A tyrosine sits on a strand of our target, with a leucine, a phenylalanine and a second tyrosine nearby, and together they make a patch of rings and hydrocarbon. The target is a lycopene cyclase domain-containing protein from the TACK group of archaea, possibly just one domain of it, and the binder is a helical miniprotein of 94 residues. Nothing here has been measured: every structure and every outcome is a prediction.

Here is the target: MPISIVLLLLSALHSYYAVLEAANRIGTLTYYTYLSGLPLPYLRTFLSAPSGSPEYTEVLTVQLAVDELFWLAVSYVAVRALQGRRTA

And here is the starting design: SANLIRKLNGLPTIDQYKGIVRFARHKVDKAKKTSKDKKLIKEAEKALAKAEKAQKALDAAGDDDLELMEKLADAIDDGLYDVFNTLAEIADNN

Predicted starting complex, target first:
């Protein structure tokens, strides 16, 4: 799996990077939405408890594409830096 | 824009309504697989269908007509209210 894909997936770990987007009440259900992903949130998660595990996840396609391009650039620069250090 | 006004008033935006309706579909489909109360499941599906229809109309309307947007958002809210109350009744009967 490409390094950029690993970084993209790690950047959206709910436990570390989820930020509360909204809390809403509909009928007897209170639900919460969280955004996760760096640099742009590309996952929106829905859950019924404020500290629970995600119950449903939606992918924000435009933000996902931007983030993958970002992590591709980061991985390219990192590889170029490592190649520069090893040319001797 | 109408999405900014709604966000400042603590109301869901157009984009958020799409996600909320999909979440409701997920919960109804899950209940459909695990519940034996076919009457209440049918009621939940009917209410969800109303919310989905209104949400699709809201997507098509966009941000141009504030009065229409509010009317459609109210219709989505009404449908979702019935969905989640019916799902709660299903859970209570277990």
């Amino acid at each position: 799996m490409p390094i950029s894909i690993v970084l993209l997936l790690l950047s959206a770990l709910h436990s570390y990077y989820a930020v509360l987007e909204a809390a809403n009440r509909i009928g007897t259900l209170t639900y919460y939405t969280y955004l996760s992903g760096l640099p742009l949130p590309y996952l929106r998660t829905f859950l019924s408890a404020p500290s629970g595990s995600p119950e449903y996840t939606e992918v924000l396609t435009v933000q996902l594409a931007v983030d993958e391009l970002f992590w591709l650039a980061v991985s390219y620069v990192a590889v170029r830096a490592l190649q520069g250090r090893r040319t001797a | 824009s109408a999405n900014l006004i709604r966000k400042l008033n603590g109301l869901p935006t157009i984009d958020q309504y799409k996600g909320i309706v999909r979440f409701a579909r997920h919960k109804v489909d899950k209940a459909k697989k695990t519940s034996k109360d076919k009457k209440l499941i049918k009621e939940a599906e009917k209410a969800l269908a109303k919310a989905e229809k209104a949400q699709k109309a809201l997507d098509a309307a966009g941000d141009d007509d504030l009065e229409l947007m509010e009317k459609l958002a109210d219709a989505i809210d009404d449908g979702l209210y019935d969905v989640f109350n019916t799902l709660a009744e299903i859970a209570d009967n277990n």

The binder begins with two helices against the target. On helix 2, Ile20 rests on the target's Tyr31, and Phe23 lies against the target's Tyr31, Phe46 and Tyr56. The binder's Arg22 and His26 also lean on Tyr56, while His26 hydrogen-bonds to the backbone of the target's Glu55 and Lys27 forms a salt bridge with its side chain. On helix 4, Leu80, Tyr81 and Phe84 cover the target's Ile26, Gly27 and Leu29, and Asn85 hydrogen-bonds to the backbone of the target's Thr28.

Each step edits the binder and is compared with the template, meaning the best design so far.

We begin with Ile20→Ala/Phe23→Gln, and the model finds the result less likely to bind. Both original side chains touch the target's Tyr31, and the edits shorten one and make the other polar. No reliable pose emerges, so we can only infer that the aromatic patch loses nonpolar cover. The starting design remains the template.

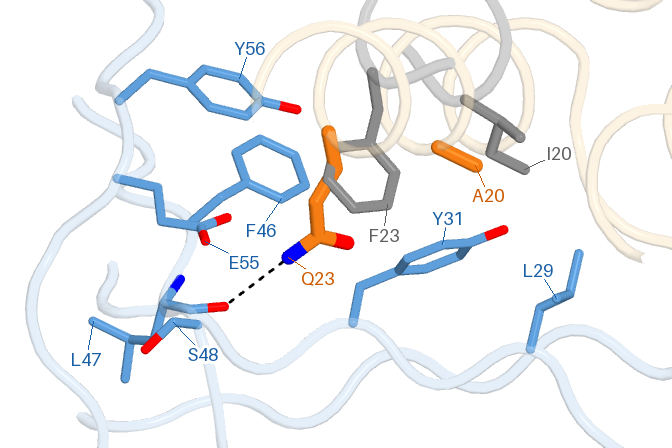
Phe23→Gln and Ile20→Ala near the target's Tyr31, Phe46 and Tyr56, with old side chains in gray, new ones in orange and target residues in blue. The close-ups each come from a single predicted structure, whose polar contacts are dashed; only those that persist from model to model count as bonds in the text.

With Phe23→Tyr/Ala88→Val, the predicted chance of binding hardly moves. Tyrosine preserves the ring that faces the target's aromatics, and the binder's Ala88 only grazes the target's Thr28 to begin with. The new contacts are too uncertain to read, and neither edit is kept.

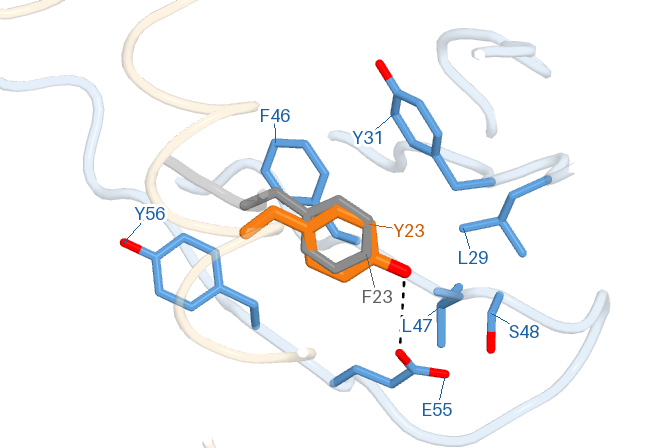
Phe23→Tyr beside the target's Tyr31, Phe46 and Tyr56.

Phe23→Tyr/Phe84→Met also leaves the design about as likely to bind, by the model. The binder's Tyr23 holds the old aromatic contacts, reaches the target's Leu29 and hydrogen-bonds to the target's Glu55. Its Met84 stays on Leu29 but lets go of the target's Ile26. A gain may be offsetting a loss, or neither may matter much. The template stands.

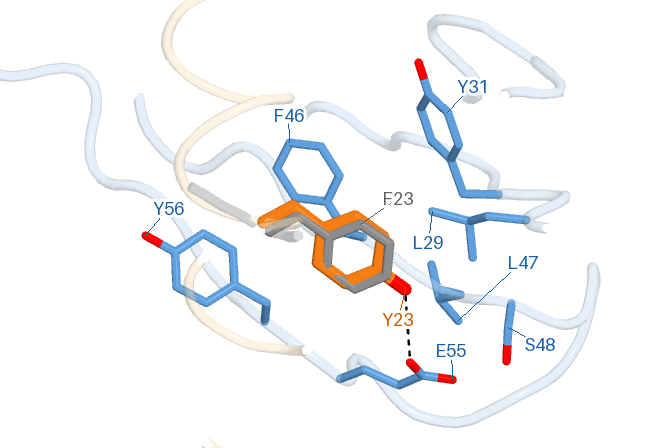
Phe23→Tyr with the target's Leu29, Tyr31, Phe46, Glu55 and Tyr56.

Next comes Ile20→Val/Phe23→Leu, which lowers the predicted likelihood of binding. Both replacements are hydrophobic, but they are smaller, and leucine has no flat face to offer the target's Tyr31, Phe46 and Tyr56. Without a dependable pose this is inference, but hydrophobicity alone seems insufficient here. We drop the pair.

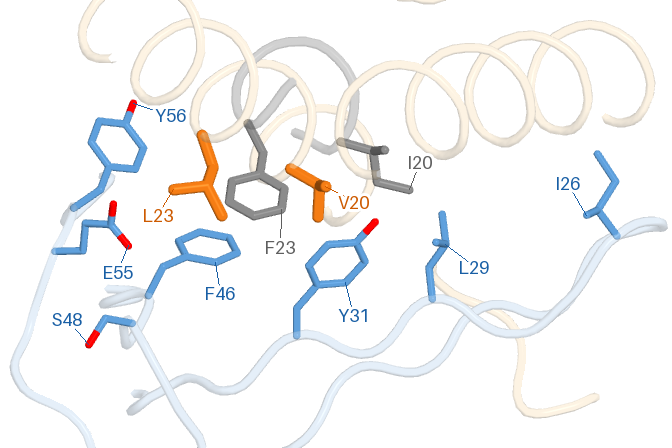
Phe23→Leu and Ile20→Val near the target's Tyr31, Phe46 and Tyr56.

Gln16→Val/Tyr81→Ile makes no real difference to the prediction. In the template, Gln16 just brushes the target's Glu21, and Tyr81 lies over the target's Gly27. The variant cannot be placed with confidence, but neither original side chain looks essential in this setting. We stay with the template.

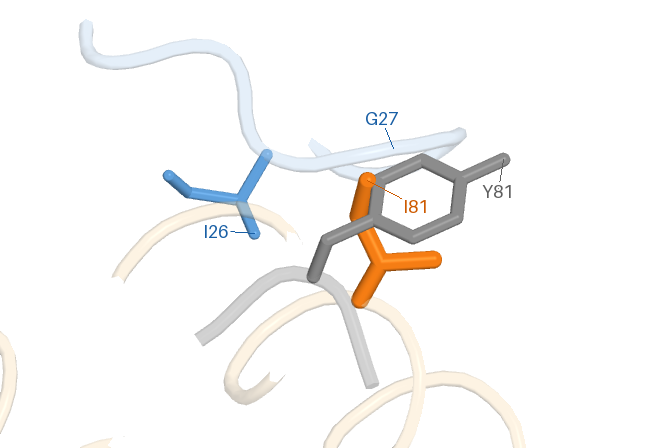
Tyr81→Ile beside the target's Ile26 and Gly27.

After Asp15→Ser/Gln16→Ser, binding is again about as likely in the model. The binder's position 15 has no lasting contact either way, and Ser16 trades a faint touch on the target's Glu21 for one on its Arg44. Elsewhere, the binder's Phe23 picks up the target's Glu55 and Tyr81 picks up the target's Ile26, with no evident benefit. The serines are not kept.

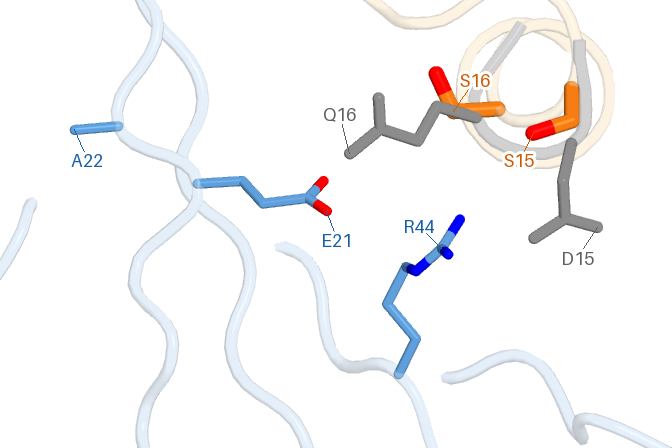
Gln16→Ser and Asp15→Ser near the target's Glu21, Ala22 and Arg44.

The model rates Pro12→Arg/Tyr81→Phe level with the template. The binder's Pro12 is in a loop with no steady hold on the target, and phenylalanine removes only the hydroxyl from the ring that covers the target's Gly27. The pose is uncertain, so we cannot say where the arginine goes, and nothing carries forward.

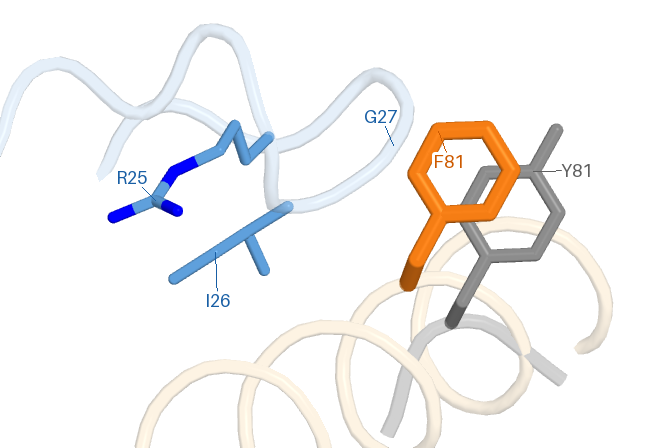
Tyr81→Phe beside the target's Arg25, Ile26 and Gly27.

Asp15→Ser/Arg22→Lys leaves the predicted odds of binding much where they were. The binder's Ser15 stays clear of the target, and Lys22 leans on the target's Tyr56 as arginine does. One long, positive side chain apparently stands in for another, and the template is unchanged.

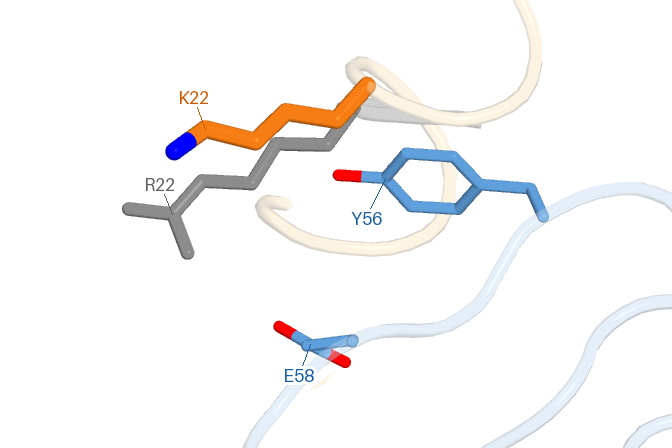
Arg22→Lys with the target's Tyr56 and Glu58.

Now take Leu80→Met/Phe84→Leu: by the model, this design is less likely to bind. The original pair covers the target's Ile26, with Phe84 also on the target's Leu29, and the variant has no trustworthy pose. Since methionine at 84 was tolerated alongside Tyr23, loss of the ring need not be the cause. Changing both neighbours at once may spoil the fit, and we discard them.

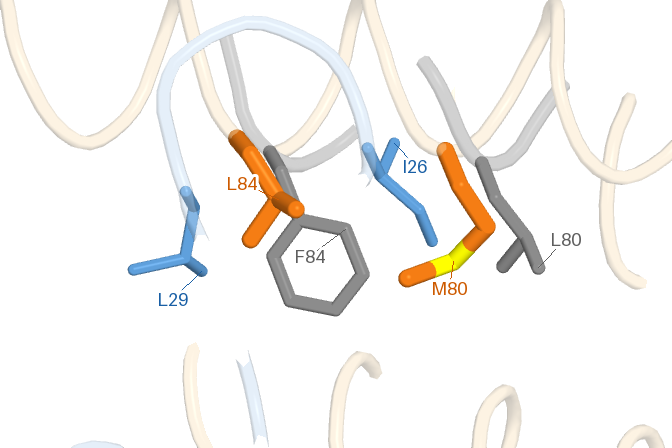
Phe84→Leu and Leu80→Met beside the target's Ile26 and Leu29.

With Arg22→Gly/Asp77→Trp, the design becomes more likely to bind, by the model. The binder's Gly22 gives up nearly all contact with the target's Tyr56. Meanwhile Trp77 settles on the target's Ile26, where aspartate made no steady contact. The binder's Ile20 also reaches the target's Phe46, and its Lys27 reaches the target's Leu29. A broad ring on an exposed hydrophobic loop residue is a plausible gain, although we cannot separate it from the glycine's effect. Both edits enter the template.

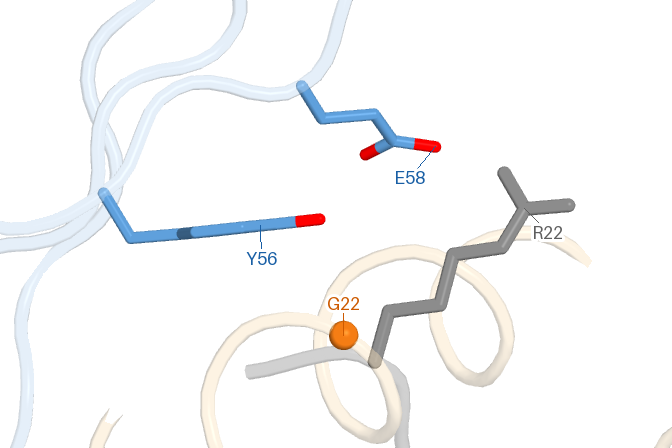
Arg22→Gly with the target's Tyr56 and Glu58.

On that new template, Lys27→Arg/Gly79→Ala has no appreciable effect on predicted binding. Like the lysine, the binder's Arg27 hydrogen-bonds to the target's Ser48 and forms a salt bridge with its Glu55, though the contact with the target's Leu29 goes. The binder's position 79 stays off the interface. The chemistry is largely conserved, and we keep neither edit.

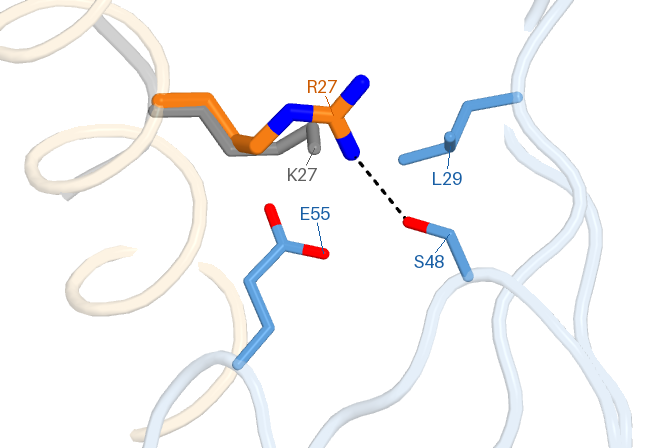
Lys27→Arg among the target's Leu29, Ser48 and Glu55.

Then we have Lys27→Tyr/Phe84→Trp, and the model finds this design far more likely to bind. The binder's Tyr27 lies against the target's Glu55, giving up the lysine's salt bridge and its contacts with the target's Ser48 and Leu29. The binder's Trp84 leaves the target's Ile26, stays on Leu29, and now both presses against the target's Tyr31 and hydrogen-bonds to it. Tryptophan suits such a partner, since it has a wide face and a ring NH that phenylalanine lacks.

The whole binder shifts too. Its Pro12 meets the target's Glu21 and Ala22, and its Gln16 meets the target's Leu20. On helix 4, Leu80, Tyr81 and Asn85 lose their holds on the target's Ile26, Gly27 and Thr28. The gain belongs to the two edits and the new pose together, and this design becomes the template.

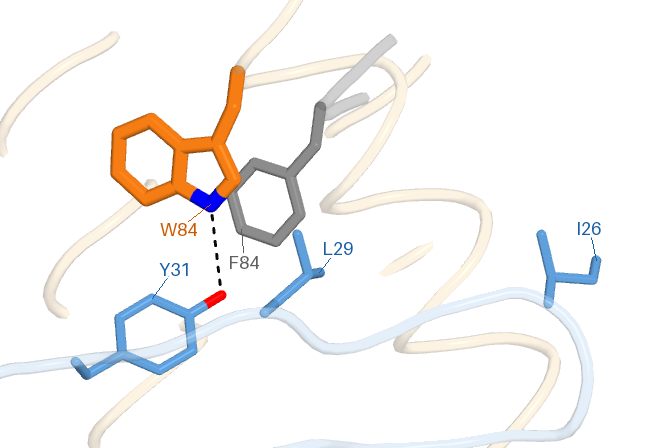
Phe84→Trp with the target's Ile26, Leu29 and Tyr31.

Gln16→Leu/Tyr27→Arg makes binding less likely in the model. The binder's Arg27 forms a salt bridge with the target's Glu55, but the one that the binder's Lys30 makes in the template disappears, so a charge pair is merely exchanged. Leu16 fails to hold the target's Leu20, and the binder's Pro12 comes away from the target's Glu21 and Ala22. New contacts, from the binder's Phe23 to Glu55 and its Trp77 to the target's Ala23, evidently do not compensate. We keep the template.

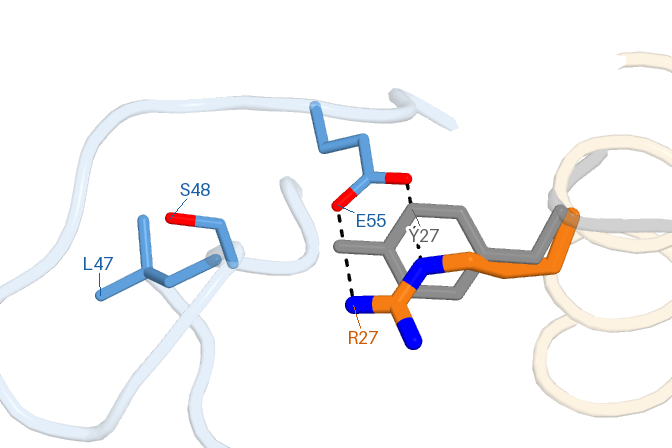
Tyr27→Arg near the target's Leu47, Ser48 and Glu55.

For Asp15→Ser/Gln16→Leu, the predicted likelihood of binding falls sharply. In the template, Asp15 skims the target's Arg44 and Gln16 rests on the target's Leu20; the variant has no convincing pose. Leucine at 16 is common to this step and the previous one, which casts suspicion on it without isolating it. Both positions tolerated serine before the shift, so they may matter more in this pose. Both edits are dropped.

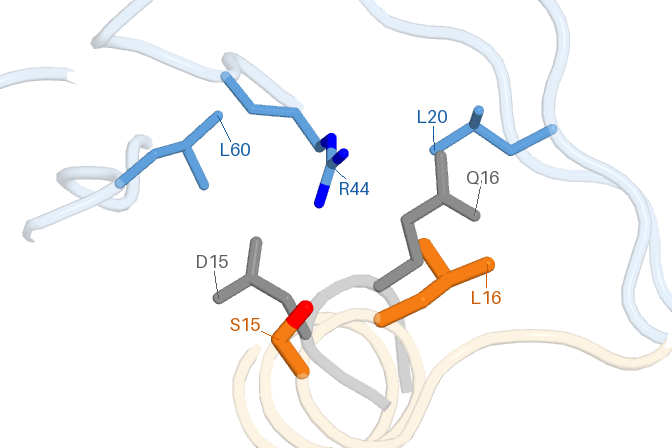
Gln16→Leu and Asp15→Ser near the target's Leu20, Arg44 and Leu60.

Asp74→His/Tyr81→Ile gives a design that is much less likely to bind, by the model. The original side chains only graze the target's Asn24 and Leu29, respectively, and their replacements make no steady contact. The larger change is indirect: the binder's Trp84 loses both its packing and its hydrogen bond with the target's Tyr31. Isoleucine at 81 was tolerated earlier, so perhaps Tyr81 now supports the tryptophan one turn away, though His74 could also be responsible. The template stays.

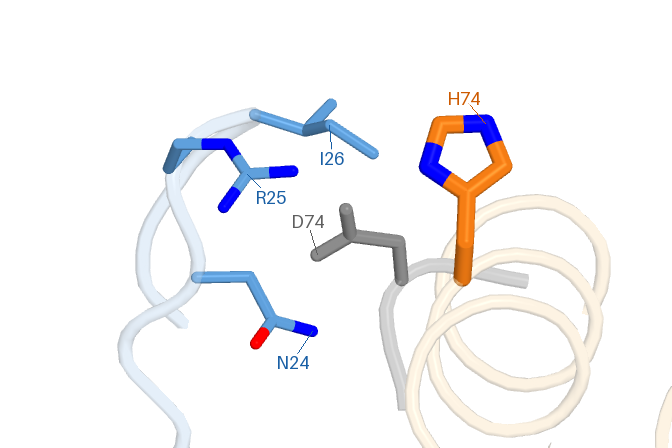
Asp74→His beside the target's Asn24, Arg25 and Ile26.

With Phe23→Ala/Trp84→Tyr, the model sees a far lower chance of binding. Alanine removes the ring that spans the target's Tyr31, Phe46 and Tyr56, and tyrosine offers a smaller face and a differently placed donor than tryptophan. No firm pose remains, probably because Tyr31's partners on both helices are disturbed together. Neither edit is kept.

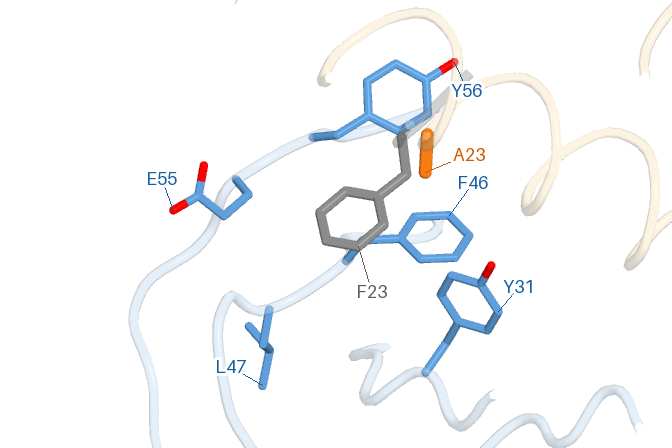
Phe23→Ala facing the target's Tyr31, Phe46 and Tyr56.

Pro12→His/Phe23→Ile is likewise predicted to be far less likely to bind. Histidine replaces the proline that now rests on the target's Glu21 and Ala22, and branched isoleucine replaces the flat ring on the aromatic patch. We have no reliable pose and cannot divide the blame, but the result fits the other non-aromatic replacements at the binder's position 23. The template holds.

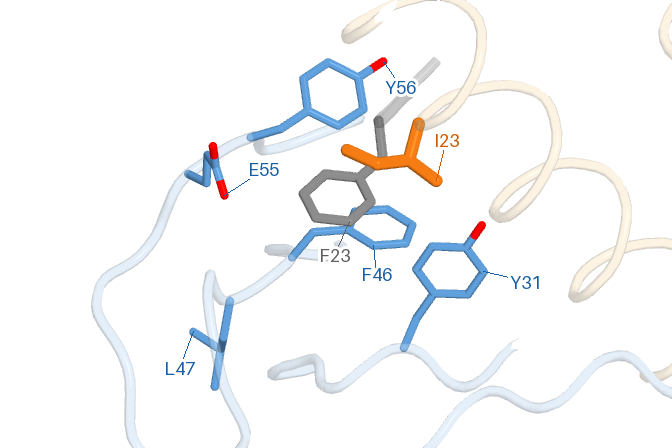
Phe23→Ile facing the target's Tyr31, Phe46 and Tyr56.

The best design overall therefore carries Arg22→Gly/Lys27→Tyr/Asp77→Trp/Phe84→Trp. By the model, it is far more likely to bind than the starting design, and its interface is predicted with confidence.

Here is its sequence: SANLIRKLNGLPTIDQYKGIVGFARHYVDKAKKTSKDKKLIKEAEKALAKAEKAQKALDAAGDDDLELMEKLADAIWDGLYDVWNTLAEIADNN

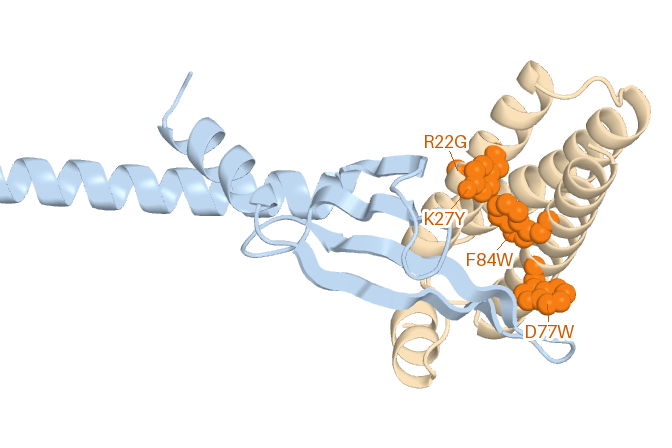
The final complex, with the target in pale blue, the binder in pale orange and the side chains that differ from the start as orange spheres.

So what does this target want? The predictions favor surrounding its Tyr31 from both helices. That means an aromatic ring at binder position 23, spanning the target's Tyr31, Phe46 and Tyr56; isoleucine at 20, against its Leu20, Tyr31 and Phe46; and tryptophan at 84, covering its Leu29 and hydrogen-bonding to Tyr31. They also favor tryptophan at 77, which in the final pose spreads across the target's Ala22, Asn24, Ile26, Gly27 and Leu29 and hydrogen-bonds to the backbone of Ala22.

Around the target's Glu55, the favored arrangement has the binder's His26 supplying hydrogen bonds, Tyr27 supplying packing and Lys30 supplying the charge. At the edge, the binder's Leu11, Pro12 and Gln16 lie along the target's strand from Leu20 to Ala23, while position 22 can do without a long side chain.

Bearing in mind that the edits all came in pairs, the predictions argue against a non-aromatic residue at binder position 23, leucine at 16 in the final pose, and trading Tyr27 for an extra positive charge. They also suggest caution with the binder's Asp74 and Tyr81, which scarcely touch the target but may help keep Trp84 against its Tyr31.